# Reshaping a minibinder against a Morganellaceae glycosyltransferase

The surface this binder covers is a patch of helices and loops on a Morganellaceae glycosyltransferase, where aromatic and other greasy side chains mix with acidic ones. The 64-residue binder meets it mainly with two helices. All structures and binding changes here are computed, and none is confirmed by measurement.

Target sequence: MARDNYTRFLYVGRIIAYEQKNINELFYALSKLNGDWTLDIVGDGEDTDFLKNLALELDIEAKINWHGWQKNVWKYIKENVKYTSALVLSSTYEGFPMVLCEASSYGIFCISSNCPTGPEDIITPELNGLLYPVKDVASLANHLQSIIDGRLLPTHNEIKNAITKFNDENFANRLLSALKLS

Starting binder: SKKKVKEYIVKFKGKTVIFKNLKLKEYKSAFHKLLIFIFVNYGDKELVRKLDKKFQEFVKENFN

This is the structural model for those sequences.
């Protein structure tokens, strides 16, 4: 994904407040920001109307673009959203959050809650993203604000390289090291 | 969970990976690294989802 001179946040996934995706936490963090930003939401879910109403209450509704469900999400984003500063995930829990792998593979910087489980395995802090404690709205807001304030982000290639280190030549050795097995 | 399970076997793309004698947290971490490897080297998202679903079932059956 390309970047421009505007701060553009991205959310990709089901539209769920509280458990599991916890998008209300993202909205509370966004409501604390100073400066120009937008959020693109790609997906659908049962809490769409609730979150649209919350955005009105928080006075952020004008900055949110709702794209709906898309069959080929990353193709859609490249062609229609075009520019992304960072993808955000505010989940209270995950199995394996593949969206973080996908975003990293496209060179998109990720800001994720360090929820159980998965984000800490995919995100190398400062390289392909940042982690914040679940329910820590202030920490999330600080990360988002830093991007608005001109935080120097890694290049697309640096972000991609955070996950490509798992290659065939060293797979067994890296896996054994991570498992701490005898 | 604090329980140790002797092994969990994963087969994919003609390969076999065996996880042995781990606590639940260690199983999750090791398995997630395997999923990242599969994503990076094959790009096969459906396989990643399928394996994750099977792993969640293994966890439910063996760790509550």
């Amino acid at each position: 994904m390309a970047r421009d001179n505007y701060t553009r946040f991205l959310y990709v996934g089901r539209i769920i407040a509280y458990e599991q995706k916890n998008i209300n936490e993202l909205f509370y963090a966004l409501s604390k920001l100073n400066g120009d930003w937008t959020l693109d939401i790609v997906g659908d879910g049962e809490d769409t109307d609730f979150l649209k109403n919350l955005a009105l209450e928080l006075d952020i509704e004008a900055k949110i673009n709702w794209h709906g469900w898309q069959k080929n999400v990353w193709k859609y984003i490249k062609e229609n959203v075009k520019y992304t500063s960072a993808l955000v995930l505010s989940s209270t829990y995950e199995g394996f959050p593949m969206v973080l792998c996908e975003a990293s593979s496209y060179g998109i910087f990720c800001i994720s809650s360090n929820c159980p489980t998965g984000p800490e395995d995919i995100i190398t802090p400062e390289l392909n993203g940042l982690l914040y404690p679940v329910k820590d709205v202030a920490s999330l807001a600080n990360h988002l604000q830093s991007i608005i304030d001109g935080r120097l982000l890694p290049t697309h290639n640096e972000i991609k390289n955070a996950i490509t280190k798992f290659n065939d030549e060293n797979f067994a050795n890296r896996l054994l090291s991570a498992l701490k097995l005898s | 969970s604090k329980k140790k399970v002797k092994e969990y076997i994963v087969k994919f793309k003609g390969k076999t990976v065996i996880f042995k004698n781990l606590k639940l947290k260690e199983y999750k971490s090791a398995f997630h690294k395997l999923l990242i490897f599969i994503f990076v080297n094959y790009g096969d998202k459906e396989l990643v989802r399928k394996l994750d679903k099977k792993f969640q079932e293994f966890v439910k059956e063996n760790f509550n």

Each candidate edits the template, meaning the best binder so far, and is compared with it.

1. Where does Val17Arg with Phe37Met stand against the template in predicted binding? Behind it. On the first helix, Phe37 rests against target Asn167, Asp168 and Phe171, whereas methionine touches only Phe166. Arg17, on a strand, finds no steady partner. The binder shifts, and its Asn41 loses a hydrogen bond to the target's backbone.

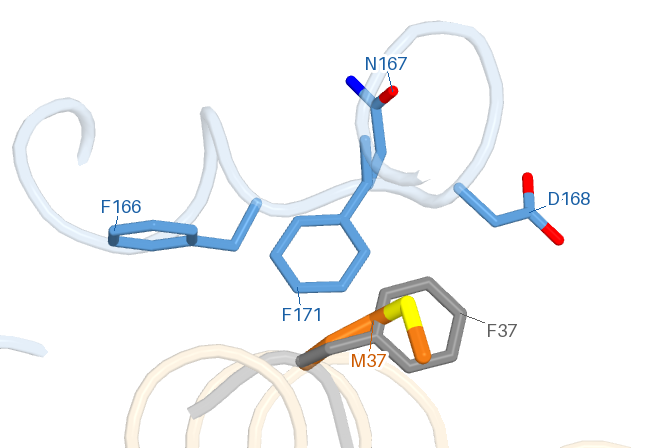
Phe37Met near target Phe166, Asn167, Asp168 and Phe171, with the old side chain gray, the new one orange and target residues blue. These views use one predicted model apiece and draw its polar contacts as dashes; the description keeps to bonds found in a majority of the models.

2. Is His32Lys with Asp52Trp a predicted upgrade? No, a downgrade. His32, on the first helix, hydrogen-bonds to target Asp121 and the Gly95 backbone. Lysine trades these bonds for one to Thr117, and binder Ser29 also lets go of Asp121. On the second helix, Trp52 adds contact with target Gly95, apparently too little to compensate.

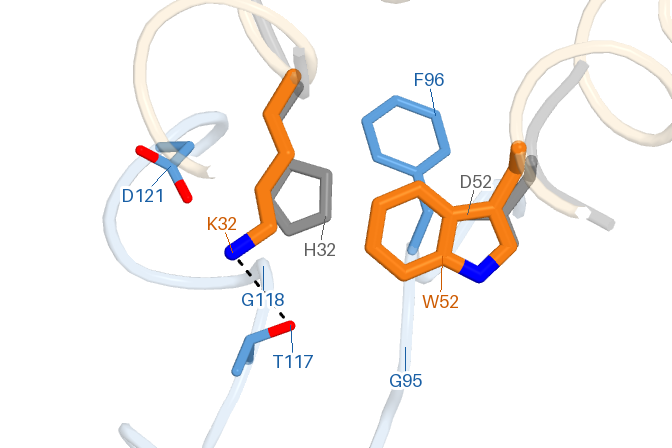
His32Lys and Asp52Trp with target Gly95, Phe96, Thr117 and Asp121.

3. Would one expect Ile36Met with Phe39Leu to bind less well? Yes, weaker binding is expected. Both sit on the first helix. Met36 gains target Cys101 and Ile163 but leaves Asp121, while Leu39 gives up the ring's contacts with target Glu102 and Ser105. The smaller leucine may underfill its site, though either edit could be responsible.

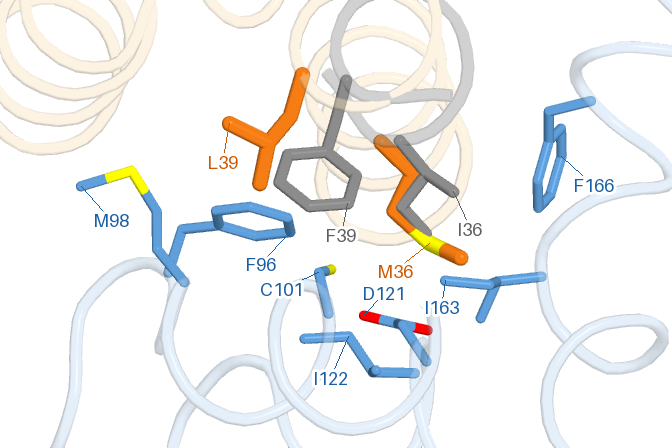
Ile36Met and Phe39Leu among target Phe96, Met98, Cys101 and Ile163.

4. Does Phe37Tyr with Val48Ile make a stronger or weaker candidate? Stronger, the prediction says. Tyr37 keeps an aromatic ring, now against target Phe166 and Asn167 instead of Asp168 and Phe171. Ile48, on the second helix, keeps valine's partners, target Phe96 and Met98, and its extra carbon may fill that greasy spot better. Both edits enter the template, their shares of the credit unknown.

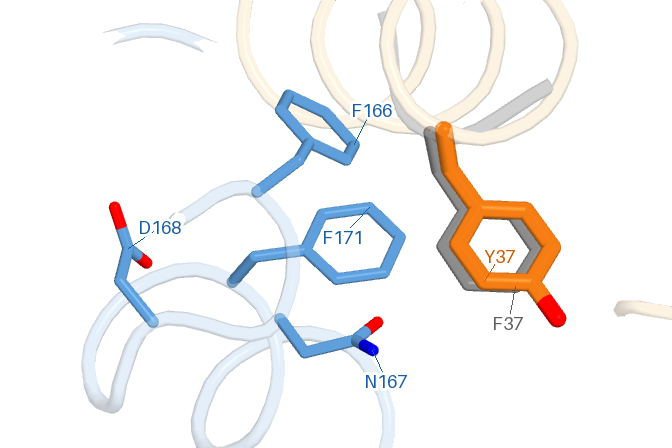
Phe37Tyr beside target Phe166, Asn167, Asp168 and Phe171.

5. Is Lys33Leu with Phe39Thr predicted to be better, worse or tied? Far worse. In the template's first helix, Lys33 lies against target Phe166, and Phe39 spans Cys101, Glu102, Ser105 and Ile163. The candidate has no reliable docked position, so its contacts are unknown. A small polar threonine plausibly cannot replace so broad a ring.

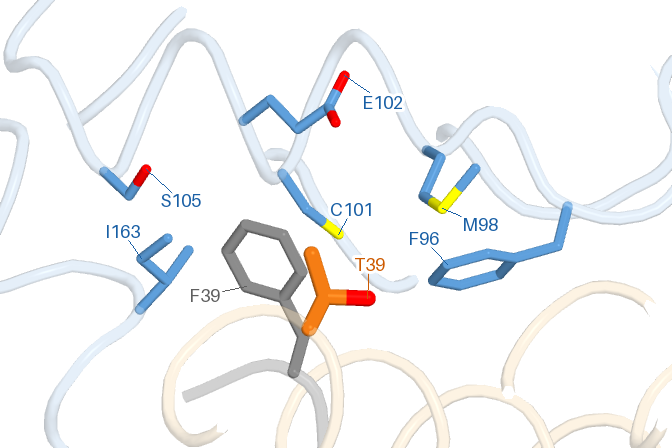
Phe39Thr with target Cys101, Glu102, Ser105 and Ile163.

6. Is Leu34Phe with Ile36Tyr going to bind worse? Yes, much worse, by prediction. Leu34, on the first helix, touches target Phe171, and Ile36 nestles among Phe96, Ile122 and Phe166. Again no trustworthy arrangement emerges. Two bulkier rings may simply crowd this face of the helix.

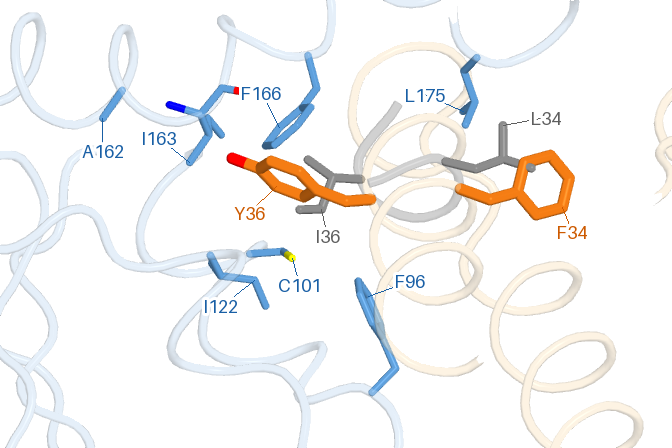
Ile36Tyr and Leu34Phe with target Phe96, Ile122, Phe166 and Leu175.

7. Where does the prediction place Leu34Ser with Val40Ala? Far behind the template. Leu34 and Val40 press on target Phe171 and Thr164 respectively, but their smaller replacements only graze the surface, and the binder moves. Lost hydrophobic packing along the first helix is the likely cost.

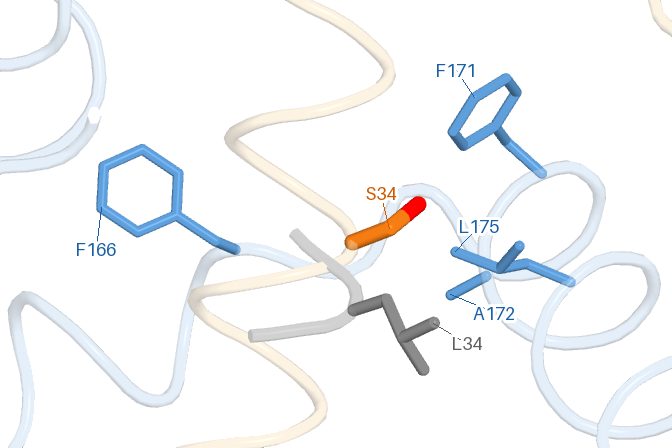
Leu34Ser near target Phe171 and Leu175.

8. Is His32Tyr an upgrade for predicted binding? No, it is a step down. Tyrosine keeps the hydrogen bond to the target's Gly95 backbone and adds one to Thr117, but loses the one to Asp121. That suggests the bond to the acid matters, and that the longer ring is poorly placed to make it.

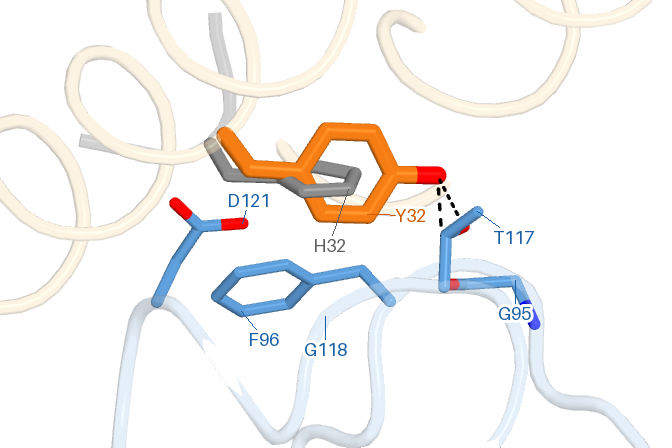
His32Tyr beside target Gly95, Phe96, Thr117 and Asp121.

9. Should we anticipate weaker binding from Tyr27Phe? No, better binding is anticipated, and the edit joins the template. Neither ring at this first-helix position steadily touches the target. Elsewhere, binder Val40 and Asn41 gain target Asn167, while binder Lys28 slips off Thr117. The contacts do not clearly explain why removing a hydroxyl helps.

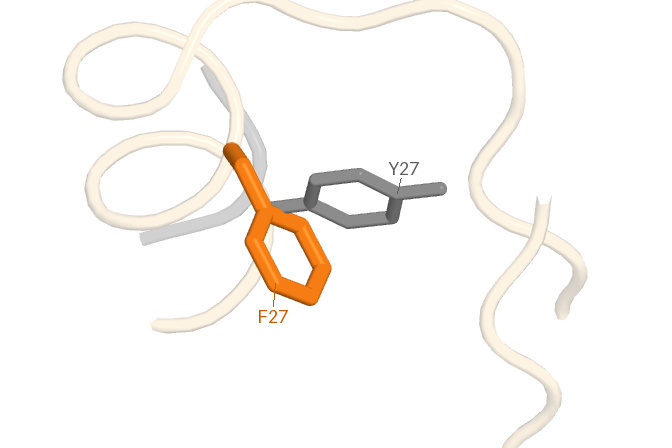
Tyr27Phe, with no target residue close enough to draw.

10. Is Phe19Thr with Lys33Ala a stronger or weaker candidate? Weaker, as modelled. Phe19 reaches from a strand to target Leu179, a contact threonine loses, while Ala33 still touches Phe166. The binder shifts, and its Lys25 forms a salt bridge with target Glu120, which seemingly does not repay the loss of two large side chains.

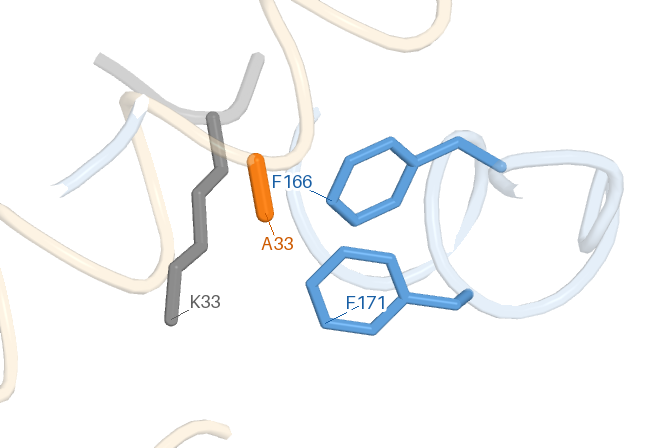
Lys33Ala near target Phe166 and Phe171.

11. Better, worse or a tie for His32Arg? Worse, in the prediction. Arginine replaces histidine's hydrogen bond to target Asp121 with a salt bridge, but leaves Phe96, and binder Asp52 loses its bond to the Phe96 backbone. Complementary charge appears not to be enough where a compact side chain fits.

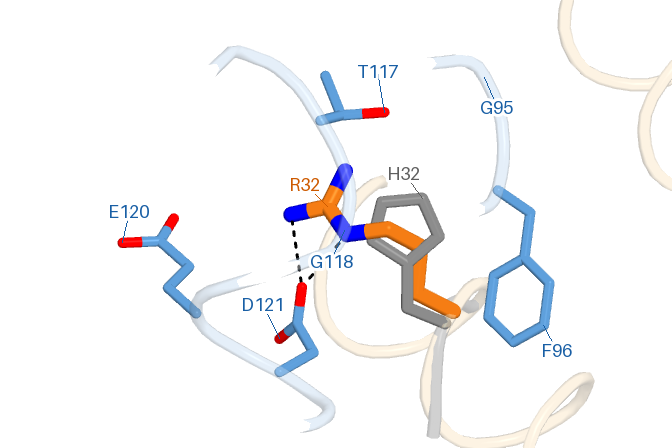
His32Arg with target Phe96, Thr117 and Asp121.

12. Is Lys28Tyr with His32Asn expected to bind worse? No, better, and both edits are carried forward. On the first helix, Lys28 only brushes target Thr117 and Asp121, whereas tyrosine settles its ring against Thr117. Asn32 preserves the contact with target Phe96 and the hydrogen bond to Asp121, adding another to Thr117. This comparison alone cannot separate the edits.

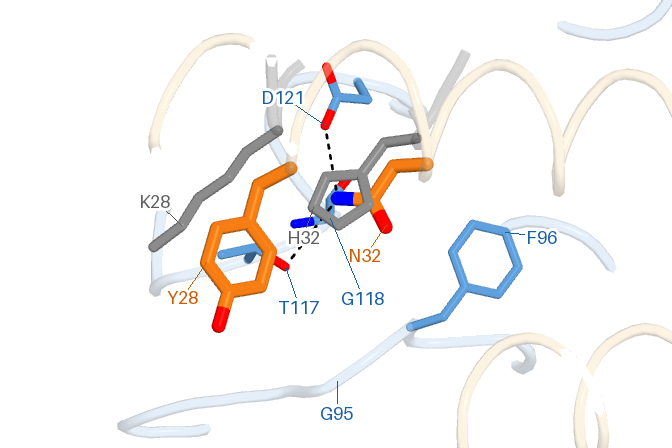
His32Asn and Lys28Tyr with target Phe96, Thr117 and Asp121.

13. Where does the reversal Asn32His stand in predicted binding? About level with the template, which keeps asparagine. Histidine bonds to the target's Gly95 backbone instead of Thr117 and still holds Asp121. Since the two residues seem interchangeable, Tyr28 probably supplies the previous gain.

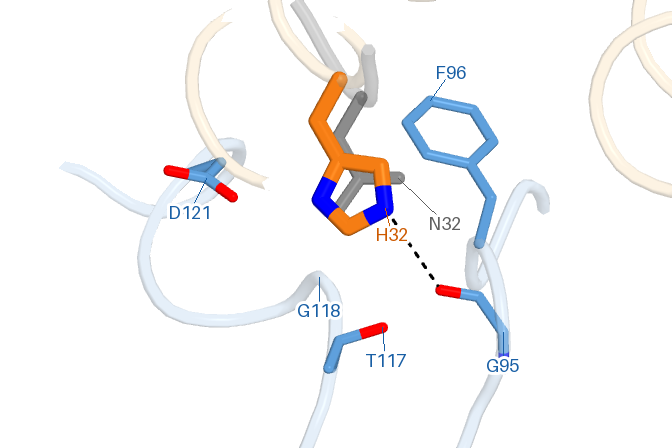
Asn32His beside target Gly95, Thr117 and Asp121.

14. Is Val17Tyr a predicted upgrade? No, a sideways move, so valine stays. Val17 barely reaches target Leu179 from its strand, while tyrosine lies against Ala172 and Leu176. Extra packing at this edge of the interface seems to add little.

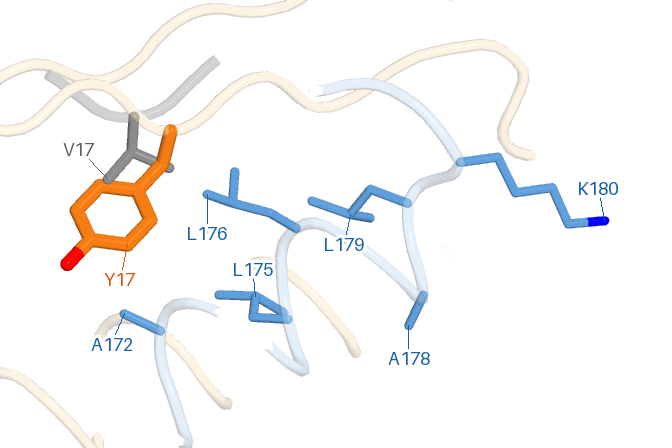
Val17Tyr near target Ala172, Leu176 and Leu179.

15. Would one expect Phe19Val with Lys33Tyr to bind less well? Yes, much weaker binding is expected. Val19 touches target Leu179, where Phe19 has no steady contact in this template, and Tyr33 adds target Asp121 to Phe166. Binder Asn32 loses its hydrogen bond to Thr117, but the contacts hardly explain so large a drop.

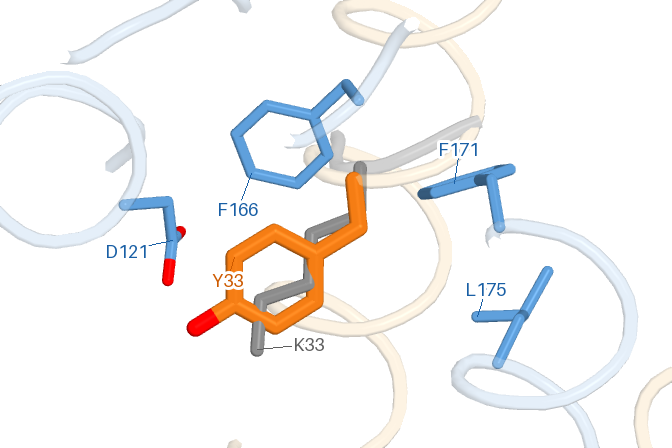
Lys33Tyr with target Asp121, Phe166 and Phe171.

16. Does Leu35Arg make a stronger or weaker candidate? Far weaker, the modelling suggests. Both side chains reach from the first helix to target Phe96, but with arginine, binder Ile48 loses Phe96 and Arg49 loses Met98. A charged group may disrupt this greasy cluster and loosen the second helix, despite new contacts elsewhere with target Phe171 and Leu175.

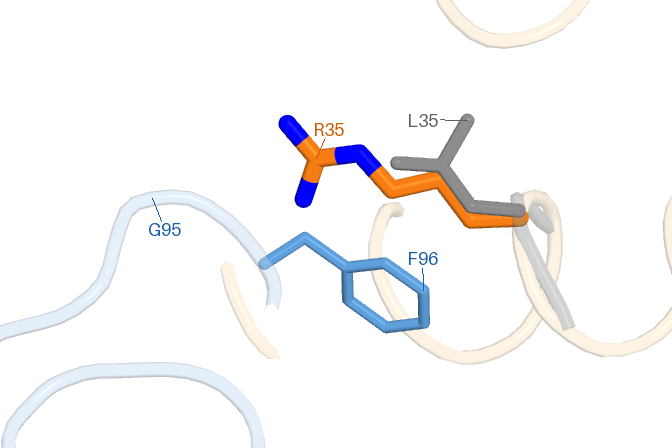
Leu35Arg beside target Gly95 and Phe96.

17. Does Gly14Ala with Ala30Tyr compute as better, worse or tied? Far worse. Position 14, in a loop, has no steady target contact either way. On the first helix, Ala30 just grazes target Leu175, whereas tyrosine leans on Phe171. The binder shifts and its Tyr37 loses Phe171, so the new ring may be in the way, though the loop could also miss its flexible glycine.

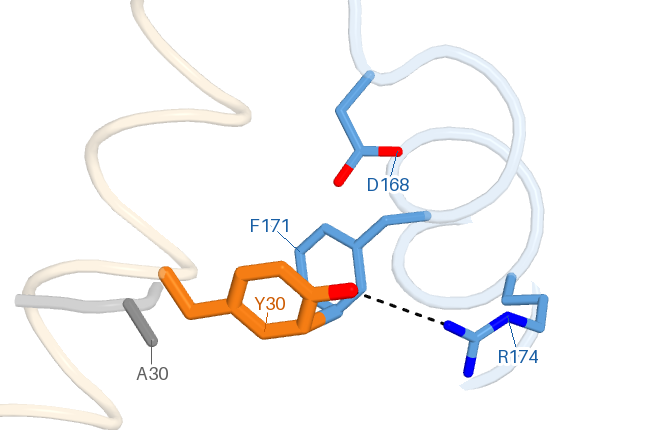
Ala30Tyr near target Asp168, Phe171 and Arg174, with the old binder laid onto the new pose.

18. Is Leu35Tyr with Ile48Glu going to bind worse? Yes, far worse, according to the prediction. Tyr35 keeps leucine's contact with target Phe96, but Glu48 loses that ring and retains only Met98. Binder Lys45 and Arg49 also stop packing against Met98. As with Leu35Arg, added polarity and bulk in this cluster seem to loosen the second helix.

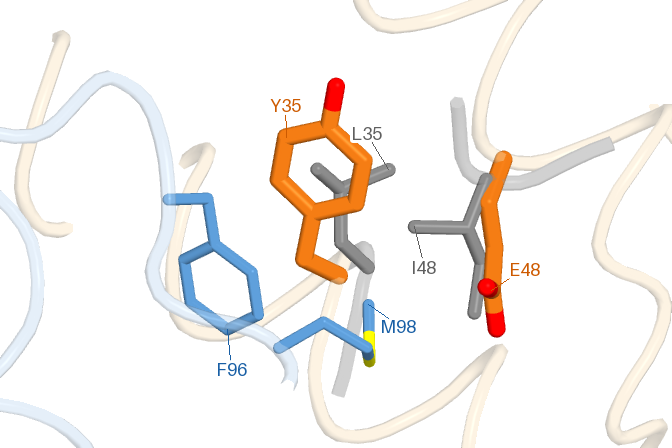
Ile48Glu and Leu35Tyr with target Phe96 and Met98.

The best design is candidate 12, carrying Tyr27Phe, Lys28Tyr, His32Asn, Phe37Tyr and Val48Ile. It has a confidently modelled interface and is predicted to bind far better than the starting binder.

Final binder: SKKKVKEYIVKFKGKTVIFKNLKLKEFYSAFNKLLIYIFVNYGDKELIRKLDKKFQEFVKENFN

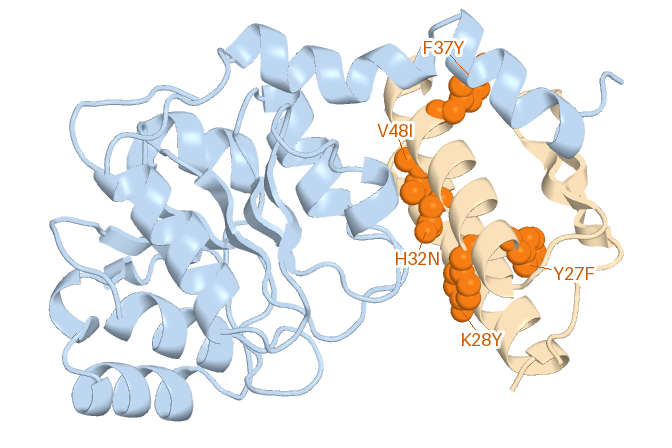
The final complex, with the target pale blue, the binder pale orange and side chains that differ from the start as orange spheres.

So what does this target want? The predictions favor a close hydrophobic fit around its Phe96 and Met98, supplied by binder Leu35, Ile36 and Ile48. They favor keeping binder Phe39 against target Cys101 and Ser105, Val40 against Ile163 and Thr164, and an aromatic residue at position 37 near Phe171, though these positions were only edited in pairs.

At target Asp121, they favor a compact hydrogen-bonding residue at binder position 32, asparagine or histidine, supported by Ser29, with Tyr28 resting on target Thr117. The best design also keeps Lys33 against target Phe166, a salt bridge from Lys45 to target Glu102 and the hydroxyl-free Phe27 away from the interface.

They argue against long side chains at binder position 32 and charge near target Phe96. More tentatively, they disfavor added bulk at positions 30 and 36, and shrinking 34, 39 or 40.